# An antibody Fv against an AB hydrolase-1 domain protein

This site asks one binder to handle several kinds of chemistry at once. A strand offers backbone groups and an acidic side chain, a helical stretch mixes polar and hydrophobic residues with a lysine, and a loop presents an aromatic ring. Covering the nonpolar parts risks cutting the polar ones off from water without giving them new partners.

The target is an AB hydrolase-1 domain-containing protein from Adineta steineri, possibly just one domain of it. All structures and binding verdicts here are computed, and none has been checked by experiment.

Target sequence: MPVVIKERNVSCIWGGTLTGILLTNDAIPTDQTNEKTIKIIGIHGWLDNLNSLLPVAKQLIDRHPNYEIYLYDRAGHGFSSHLPQGFNYSAMHNLQDLRTVIQSLRWNKEQFSIIGHSYGAMLGTVVCTFRIYFRCVYSGLFCI

Starting Fv: VH: EVQLVESGGGLVQPGGSLRLSCAASGFTLSDYIMSWVRQAPGKGLEWVATISAGGSVTYYLDSVKGRFTISRDSSKNTLYLQMNSLRAEDTAVYYCAPPPYVTGSYWGQGTLVTVSS VL: DIQMTQSPSSLSASVGDRVTITCKASQNILDILAWYQQKPGKAPKTLIYLADSLETGVPSRFSGSGSGTDFTLTISSLQPEDFATYFCLQTYSLHSTFGQGTKVEIK

The two are predicted to dock like this:
């Protein structure tokens, strides 16, 4: 079952670019969106990058053709921009970037889920548990 | 139609400089991670440099660090490789390419750089 | 940097043979590995990405397998047009590296 991968990058108000990829299944045409598309954002863990979630995302798409998964490199990781001098790599900054990701994808008005490793799973739990984004319906931890 | 066209190769003496260009059409180059890959005559492929979509993150092959600079010009939709202090071992065909996991990835036909006395 | 070691460096086979090429990474790269085919005088062409995902338009006789450090490209029934050099590439690390290549010659 073919997994389609396209780059989808996000420009941030702090001047940088977050590098990301959108994974879909080629067997489901986009004009059939009335079939319940399940939207998922994957957030990598401490000192890692989006590649750590690629194998799991591929398996999820293979098993669930209606899934749409976005994976991105957090600021200062992988191919994403580093923060400007004077900024801190805090959990709050990571949450602000996640908000920008959700808005760039236009998922802020749709139901979506978050999966993550370790630190990334913590960010997802904060978003969904504390209703920072009302439409987050699930956050889960993947251990590799 | 997506196309990548490399240019700027040629014959140069050791210690000289060249700037390679990769003109993209059919897509916006600054939306993608882009790389330069080279192949010496009769030899294998060697990754040389990568630039992030935002342009602020770059990685280089150790043997070219300090001599080569990858860059892009968004207004011209063009990727560059500035090569300084060229050596005979830099002789190769140079290709520009996106990452392999991007569906529909296309390589150009390459441009030959010859470094010879 | 992550070293990629291909085996064999070259091989000769007949049309219809099953051909296997291996690639070993110096460390765990999950399944973030691609296979390329290059014919003389041409740019490389992607065959497989993510270890086992077949690129659009690539014949089904090509398959990939493996994860971690050990990876295999298999051609189930070699055809005359498969005469080429094959490369693996890891992009798990931000410093991507190619294997040295495997030249397949058809007798």
């Amino acid at each position: 079952m073919p997994v389609v991968i396209k780059e989808r990058n996000v420009s941030c108000i702090w001047g940088g670019t977050l590098t990301g990829i959108l994974l879909t299944n080629d067997a489901i045409p986009t004009d059939q969106t009335n079939e319940k598309t399940i939207k998922i954002i994957g957030i990598h863990g401490w000192l890692d990058n989006l590649n750590s979630l690629l194998p799991v995302a591929k398996q999820l798409i293979d098993r669930h053709p209606n899934y749409e998964i976005y994976l991105y490199d957090r600021a200062g990781h992988g191919f994403s921009s580093h923060l400007p001098q004077g900024f801190n790599y805090s959990a709050m900054h990571n949450l602000q970037d996640l908000r920008t990701v959700i808005q760039s994808l236009r998922w802020n008005k749709e139901q979506f889920s978050i999966i993550g490793h370790s630190y990334g799973a913590m960010l997802g739990t904060v978003v969904c548990t504390f209703r920072i984004y009302f439409r987050c319906v699930y956050s889960g931890l993947f251990c590799i | 139609e997506v196309q990548l066209v490399e240019s700027g190769g040629g014959l140069v003496q050791p210690g000289g400089s060249l700037r390679l260009s990769c003109a993209a059409s059919g897509f916006t180059l600054s939306d993608y991670i882009m790389s330069w890959v080279r192949q010496a005559p009769g030899k294998g492929l060697e990754w040389v440099a990568t630039i992030s979509a935002g342009g602020s993150v770059t990685y280089y092959l150790d043997s070219v660090k300090g001599r080569f600079t990858i860059s892009r010009d968004s207004s011209k939709n063009t990727l560059y490789l500035q090569m300084n202090s060229l050596r005979a071992e830099d002789t190769a065909v140079y290709y520009c390419a996106p990452p392999p996991y991007v569906t529909g990835s296309y390589w150009g036909q390459g441009t030959l750089v010859t470094v010879s006395s | 940097d992550i070293q990629m070691t291909q085996s064999p460096s070259s091989l000769s086979a007949s049309v219809g043979d099953r051909v296997t090429i291996t690639c070993k990474a110096s460390q765990n790269i999950l399944d973030i590995l691609a296979w390329y085919q290059q014919k003389p005088g041409k740019a490389p062409k992607t065959l497989i990405y993510l270890a086992d995902s077949l690129e659009t338009g690539v014949p089904s006789r090509f398959s990939g397998s493996g994860s971690g450090t050990d990876f295999t490209l298999t051609i189930s029934s070699l055809q005359p047009e498969d005469f080429a050099t094959y490369f693996c590439l890891q992009t798990y690390s931000l410093h991507s590296t190619f294997g040295q290549g495997t030249k397949v010659e058809i007798k």

Numbering runs sequentially along each chain, with no antibody numbering scheme. Binder residues carry VH or VL, and unprefixed residues are the target's. Each mutant is built on and compared with the baseline, the best design so far.

## The F79 loop and the asparagines N9 and N51

Bottom line on VH S52A with VH G54V: poorer predicted binding. Both swaps sit in CDR-H2. The alanine packs against F79 as the serine does, and the valine presses on T17, which the glycine only grazes. VL Y92 also picks up packing against N51. The added contacts do not explain the loss. Removing a hydroxyl or a flexible glycine may cost the loop something, but the two swaps cannot be separated.

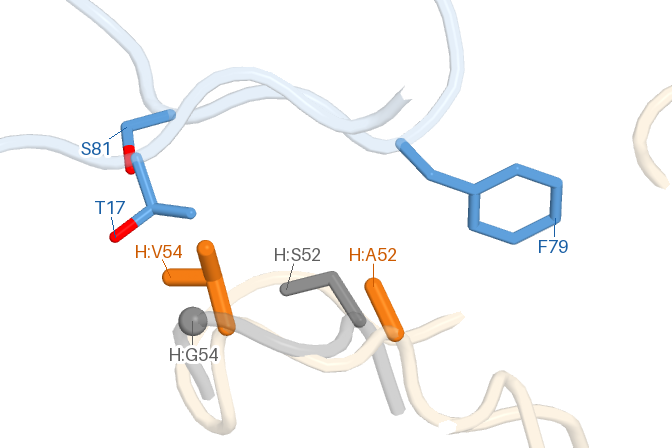
VH S52A and VH G54V near target T17, F79 and S81, with old side chains in gray, new ones in orange and target residues in blue. These views use one predicted model apiece and draw its polar contacts as dashes; the text counts only contacts that most of the models share.

VH D31H with VH Y101M is a large predicted loss for binding. In the baseline, VH D31 in CDR-H1 makes a backbone hydrogen bond to N9, and VH Y101 in CDR-H3 rests on I5. The mutant cannot be placed reliably on the target, so there are no new contacts to read. Either the lost charge or the lost tyrosine ring could be responsible.

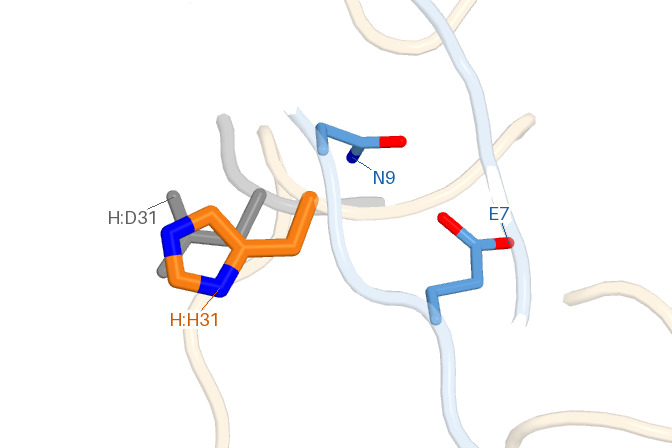
VH D31H near target E7 and N9, with the mutant laid onto the baseline pose.

The VL Y92F variant shows sharply reduced binding in the prediction. The CDR-L3 tyrosine makes a backbone hydrogen bond to N51, which phenylalanine could in principle keep, yet the model finds no trustworthy binding pose. The old contact does not explain this. Since only a hydroxyl is removed, one inference is that this position prefers a side chain with a polar tip.

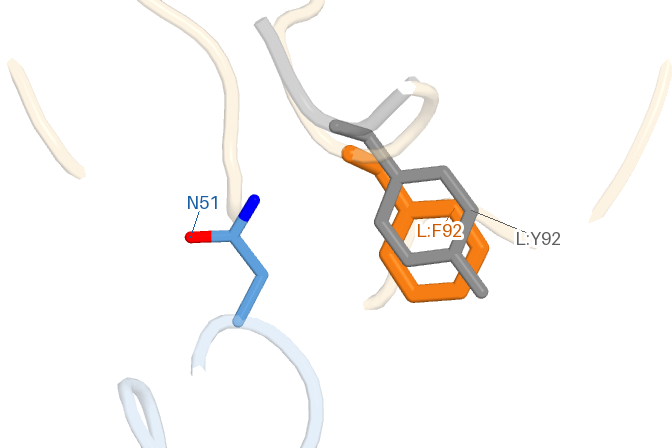
VL Y92F beside target N51.

## CDR-H1 against E7

VH Y32R: a better binder, as modelled. Arginine lies against E7 just as tyrosine does, and VH T103 gains a further hydrogen bond to the backbone of I5. A flexible, positive side chain plausibly suits the neighboring glutamate, although no salt bridge appears in this model. VH R32 goes into the baseline.

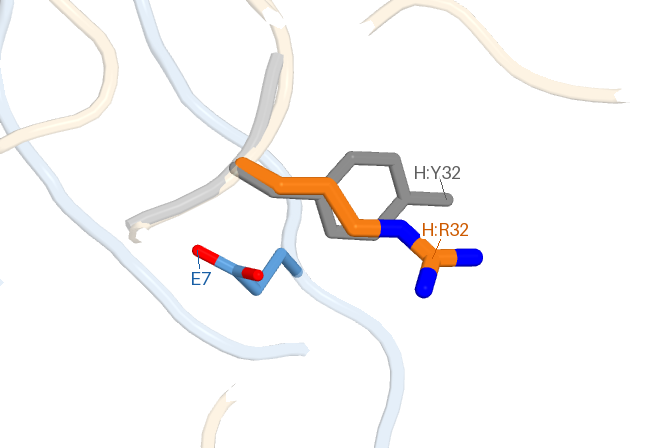
VH Y32R beside target E7.

The way I see it, VH R32W is a large predicted loss for binding. Tryptophan still packs against E7, and VH Y59 gains a hydrogen bond to the backbone of G78. However, VH T103 loses both its hydrogen bonds to I5, and VL L50 loses its packing there. The bulky, neutral ring probably gives up the charge match and disturbs the fit along the strand.

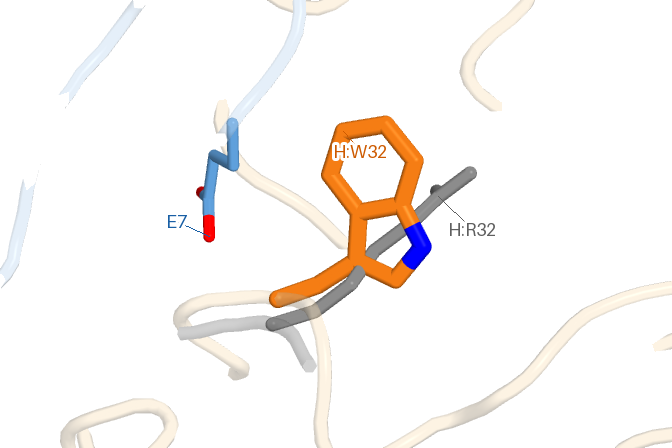
VH R32W beside target E7.

## The strand from V3 to I5, and nearby K58

Bottom line on VL Y49H: predicted binding is about the same. The framework tyrosine hydrogen-bonds to the backbone of V3, while the shorter histidine hardly reaches that residue. Elsewhere, VH Y101 settles against I21 and VL D31 forms a salt bridge with K58. The bond to V3 seems either dispensable or offset by these gains. The baseline keeps tyrosine.

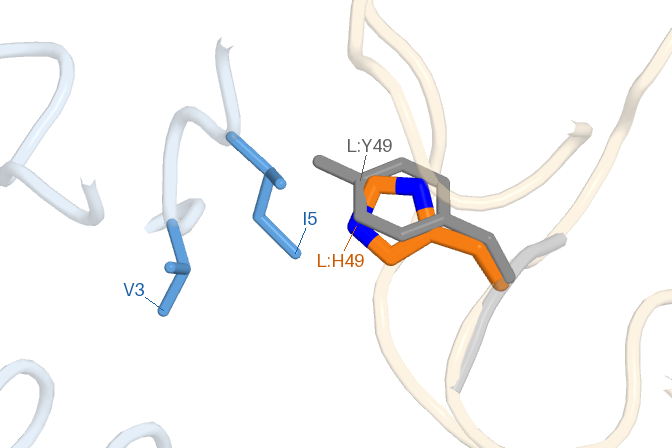
VL Y49H near target V3 and I5.

VH T103L is binding-neutral in the prediction. The CDR-H3 threonine packs against V4 and makes two hydrogen bonds to the I5 backbone, one from its own backbone. Leucine keeps only a faint touch on V4. In exchange, VH Y59 packs against and hydrogen-bonds to G78, and VL D31 pairs with K58. Evidently the bonds to I5 can be traded away, so their loss alone is unlikely to explain the tryptophan result. Threonine stays.

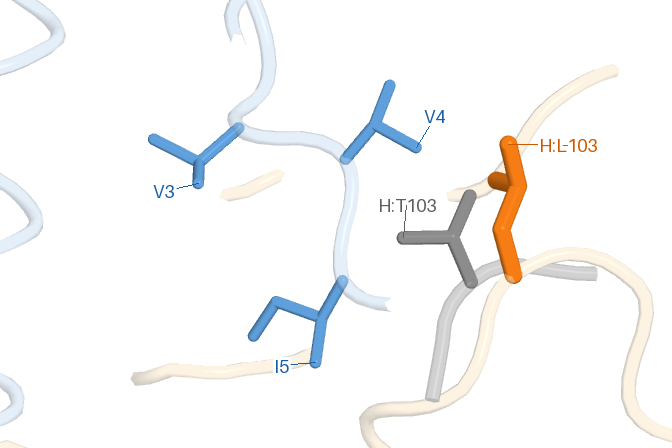
VH T103L near target V3, V4 and I5.

The VH R32Y plus VH T103S variant shows reduced predicted binding to the target. Tyrosine returns to pack against E7. Serine only brushes V3, V4 and I5, losing the threonine's packing and hydrogen bonds despite keeping a hydroxyl. VH Y59 again bonds to the G78 backbone. Undoing the helpful arginine could account for the drop, so the serine's share is unknown.

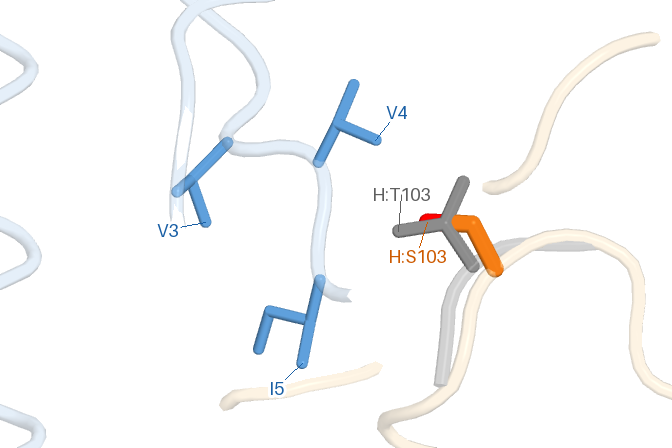
VH T103S near target V3, V4 and I5.

VL L50G: a worse binder, by prediction. This CDR-L2 leucine spans strand and helix, packing against I5, L54 and K58. Glycine retains the backbone hydrogen bond to K58 but none of the packing, and a new salt bridge from VL D31 to K58 does not make up for it. The likely cost is leaving a hydrophobic patch uncovered.

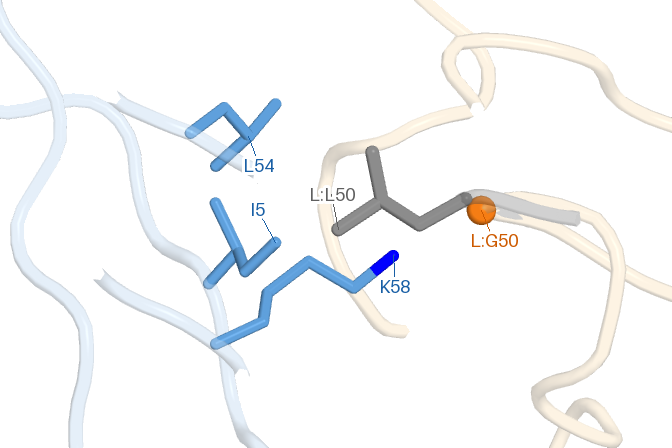
VL L50G near target I5, L54 and K58.

## Around F79 and alongside the strand

The way I see it, VH S52I with VH Y59F is a predicted loss for binding. Both CDR-H2 positions still pack against F79, isoleucine also reaches S80, and VL D31 pairs with K58. But VH V57 loses its contact with F79. The branched isoleucine may crowd this cluster, while phenylalanine lacks the hydroxyl that could reach G78. Neither swap is tested alone.

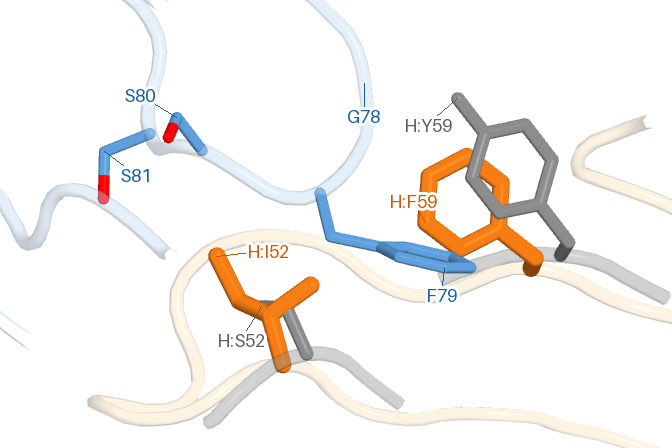
VH S52I and VH Y59F near target G78, F79, S80 and S81.

Bottom line on VL Y49M: predicted binding is essentially unaffected. Methionine gives up the hydrogen bond to V3 and makes only glancing contact there. VH Y101 gains packing against I21, while VL L50 loses it against I5. Together with the histidine mutant, this suggests a tolerant position, and the baseline is unchanged.

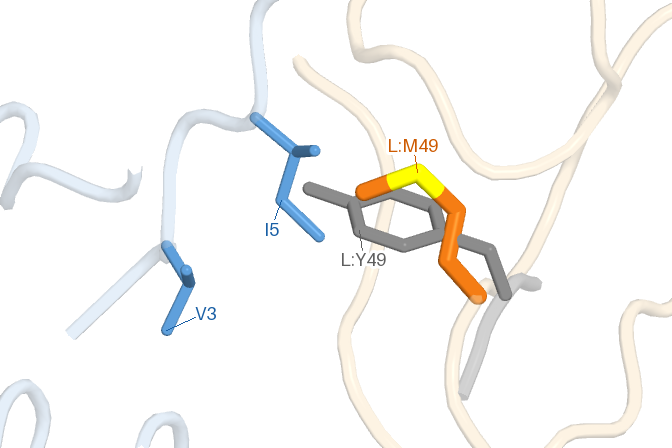
VL Y49M near target V3 and I5.

VH P100F is a predicted gain for binding. Neither proline nor phenylalanine makes a lasting contact with the target from this CDR-H3 position. The changes lie elsewhere: VH Y101 packs against I21, VL Y49 packs against V3, and VH Y59 hydrogen-bonds to the G78 backbone. The effect is presumably indirect, perhaps through the shape or internal packing of the loop. The contacts are an incomplete explanation, since those with I21 and G78 also appear in mutants that do not improve. VH F100 is carried forward.

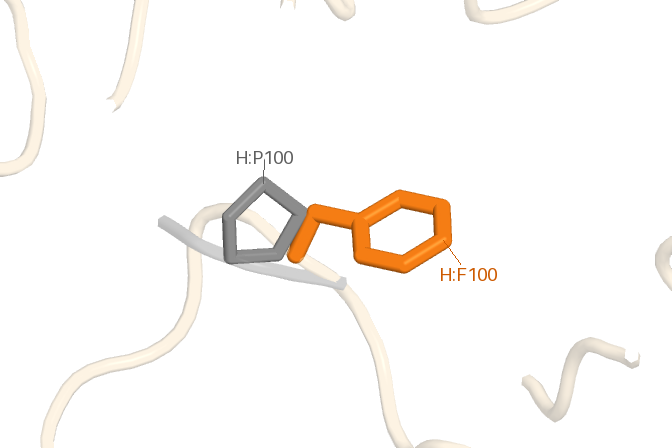
VH P100F, with no target residue close enough to be drawn.

## VL against the helix and its neighboring loops

The VL D31S variant shows about the same predicted binding. The CDR-L1 aspartate packs against P55, whereas serine scarcely meets it, and no other contact changes. Neither this packing nor the charge seems to contribute much, which fits the way the salt bridge to K58 comes and goes among earlier mutants. Aspartate stays.

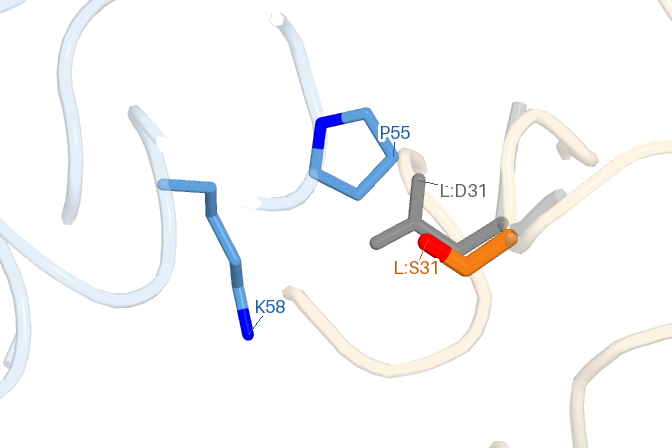
VL D31S near target P55 and K58.

VL Y92R with VL L94Q: a better binder, as computed. Arginine keeps the backbone hydrogen bond to N51, adds another to that residue, and forms a salt bridge with D48. Glutamine packs against G78 and F79 much as leucine does. VL L30 gains packing against target S52, and VL Y49 loses its packing against V3. The arginine's new bonds are an attractive explanation and fit a preference for a polar tip here, but credit belongs to the pair. Both swaps are kept.

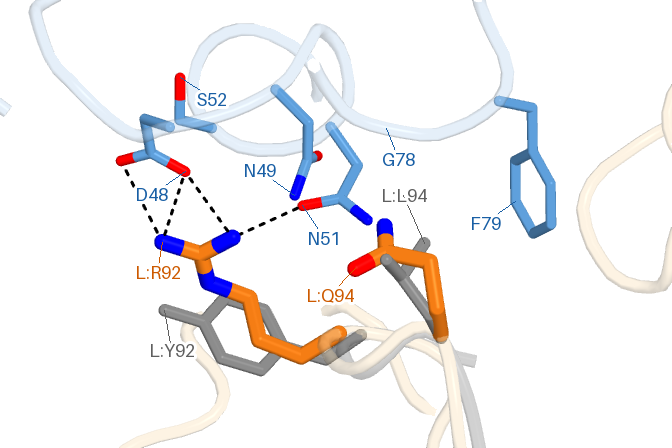
VL Y92R and VL L94Q near target D48, N49, N51, S52, G78 and F79.

## The whole interface

The best design carries VH Y32R, VH P100F, VL Y92R and VL L94Q. It is predicted to bind far better than the starting Fv, and its interface is modelled with confidence. In this model VH R32 does form a salt bridge with E7.

Final Fv: VH: EVQLVESGGGLVQPGGSLRLSCAASGFTLSDRIMSWVRQAPGKGLEWVATISAGGSVTYYLDSVKGRFTISRDSSKNTLYLQMNSLRAEDTAVYYCAPPFYVTGSYWGQGTLVTVSS VL: DIQMTQSPSSLSASVGDRVTITCKASQNILDILAWYQQKPGKAPKTLIYLADSLETGVPSRFSGSGSGTDFTLTISSLQPEDFATYFCLQTRSQHSTFGQGTKVEIK

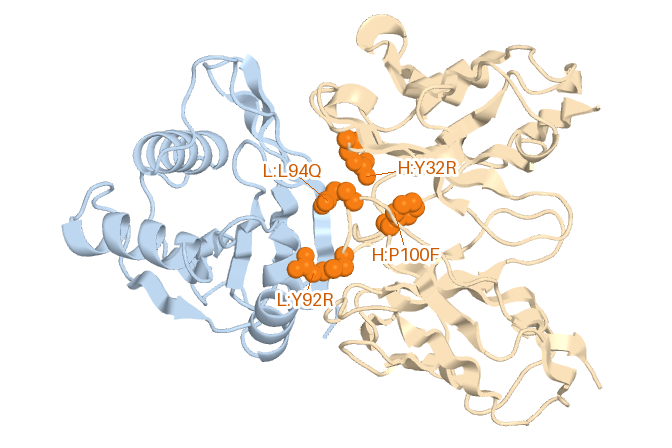
The final complex, with the target in pale blue, the binder in pale orange and side chains that differ from the start as orange spheres.

## What this target wants

The predictions favor long, positive side chains facing the site's acidic residues: arginine at VH 32 for E7 and, together with glutamine at VL 94, arginine at VL 92 for D48 and N51. They also favor a hydrophobic side chain such as leucine at VL 50 to cover I5, L54 and the stem of K58. Phenylalanine is preferred to proline at VH 100, apparently as indirect support.

Around F79, the models favor keeping the original cluster of VH I33, VH T50, VH S52, VH V57 and VH Y59, since both attempts to make CDR-H2 more hydrophobic lower predicted binding. VH T103 bonds to the strand but can give way to leucine. VL 49 and VL 31 also tolerate the replacements tried, without benefit.

The choices to avoid, on these predictions, are tryptophan at VH 32, phenylalanine at VL 92, glycine at VL 50, and the pairing of VH D31H with VH Y101M.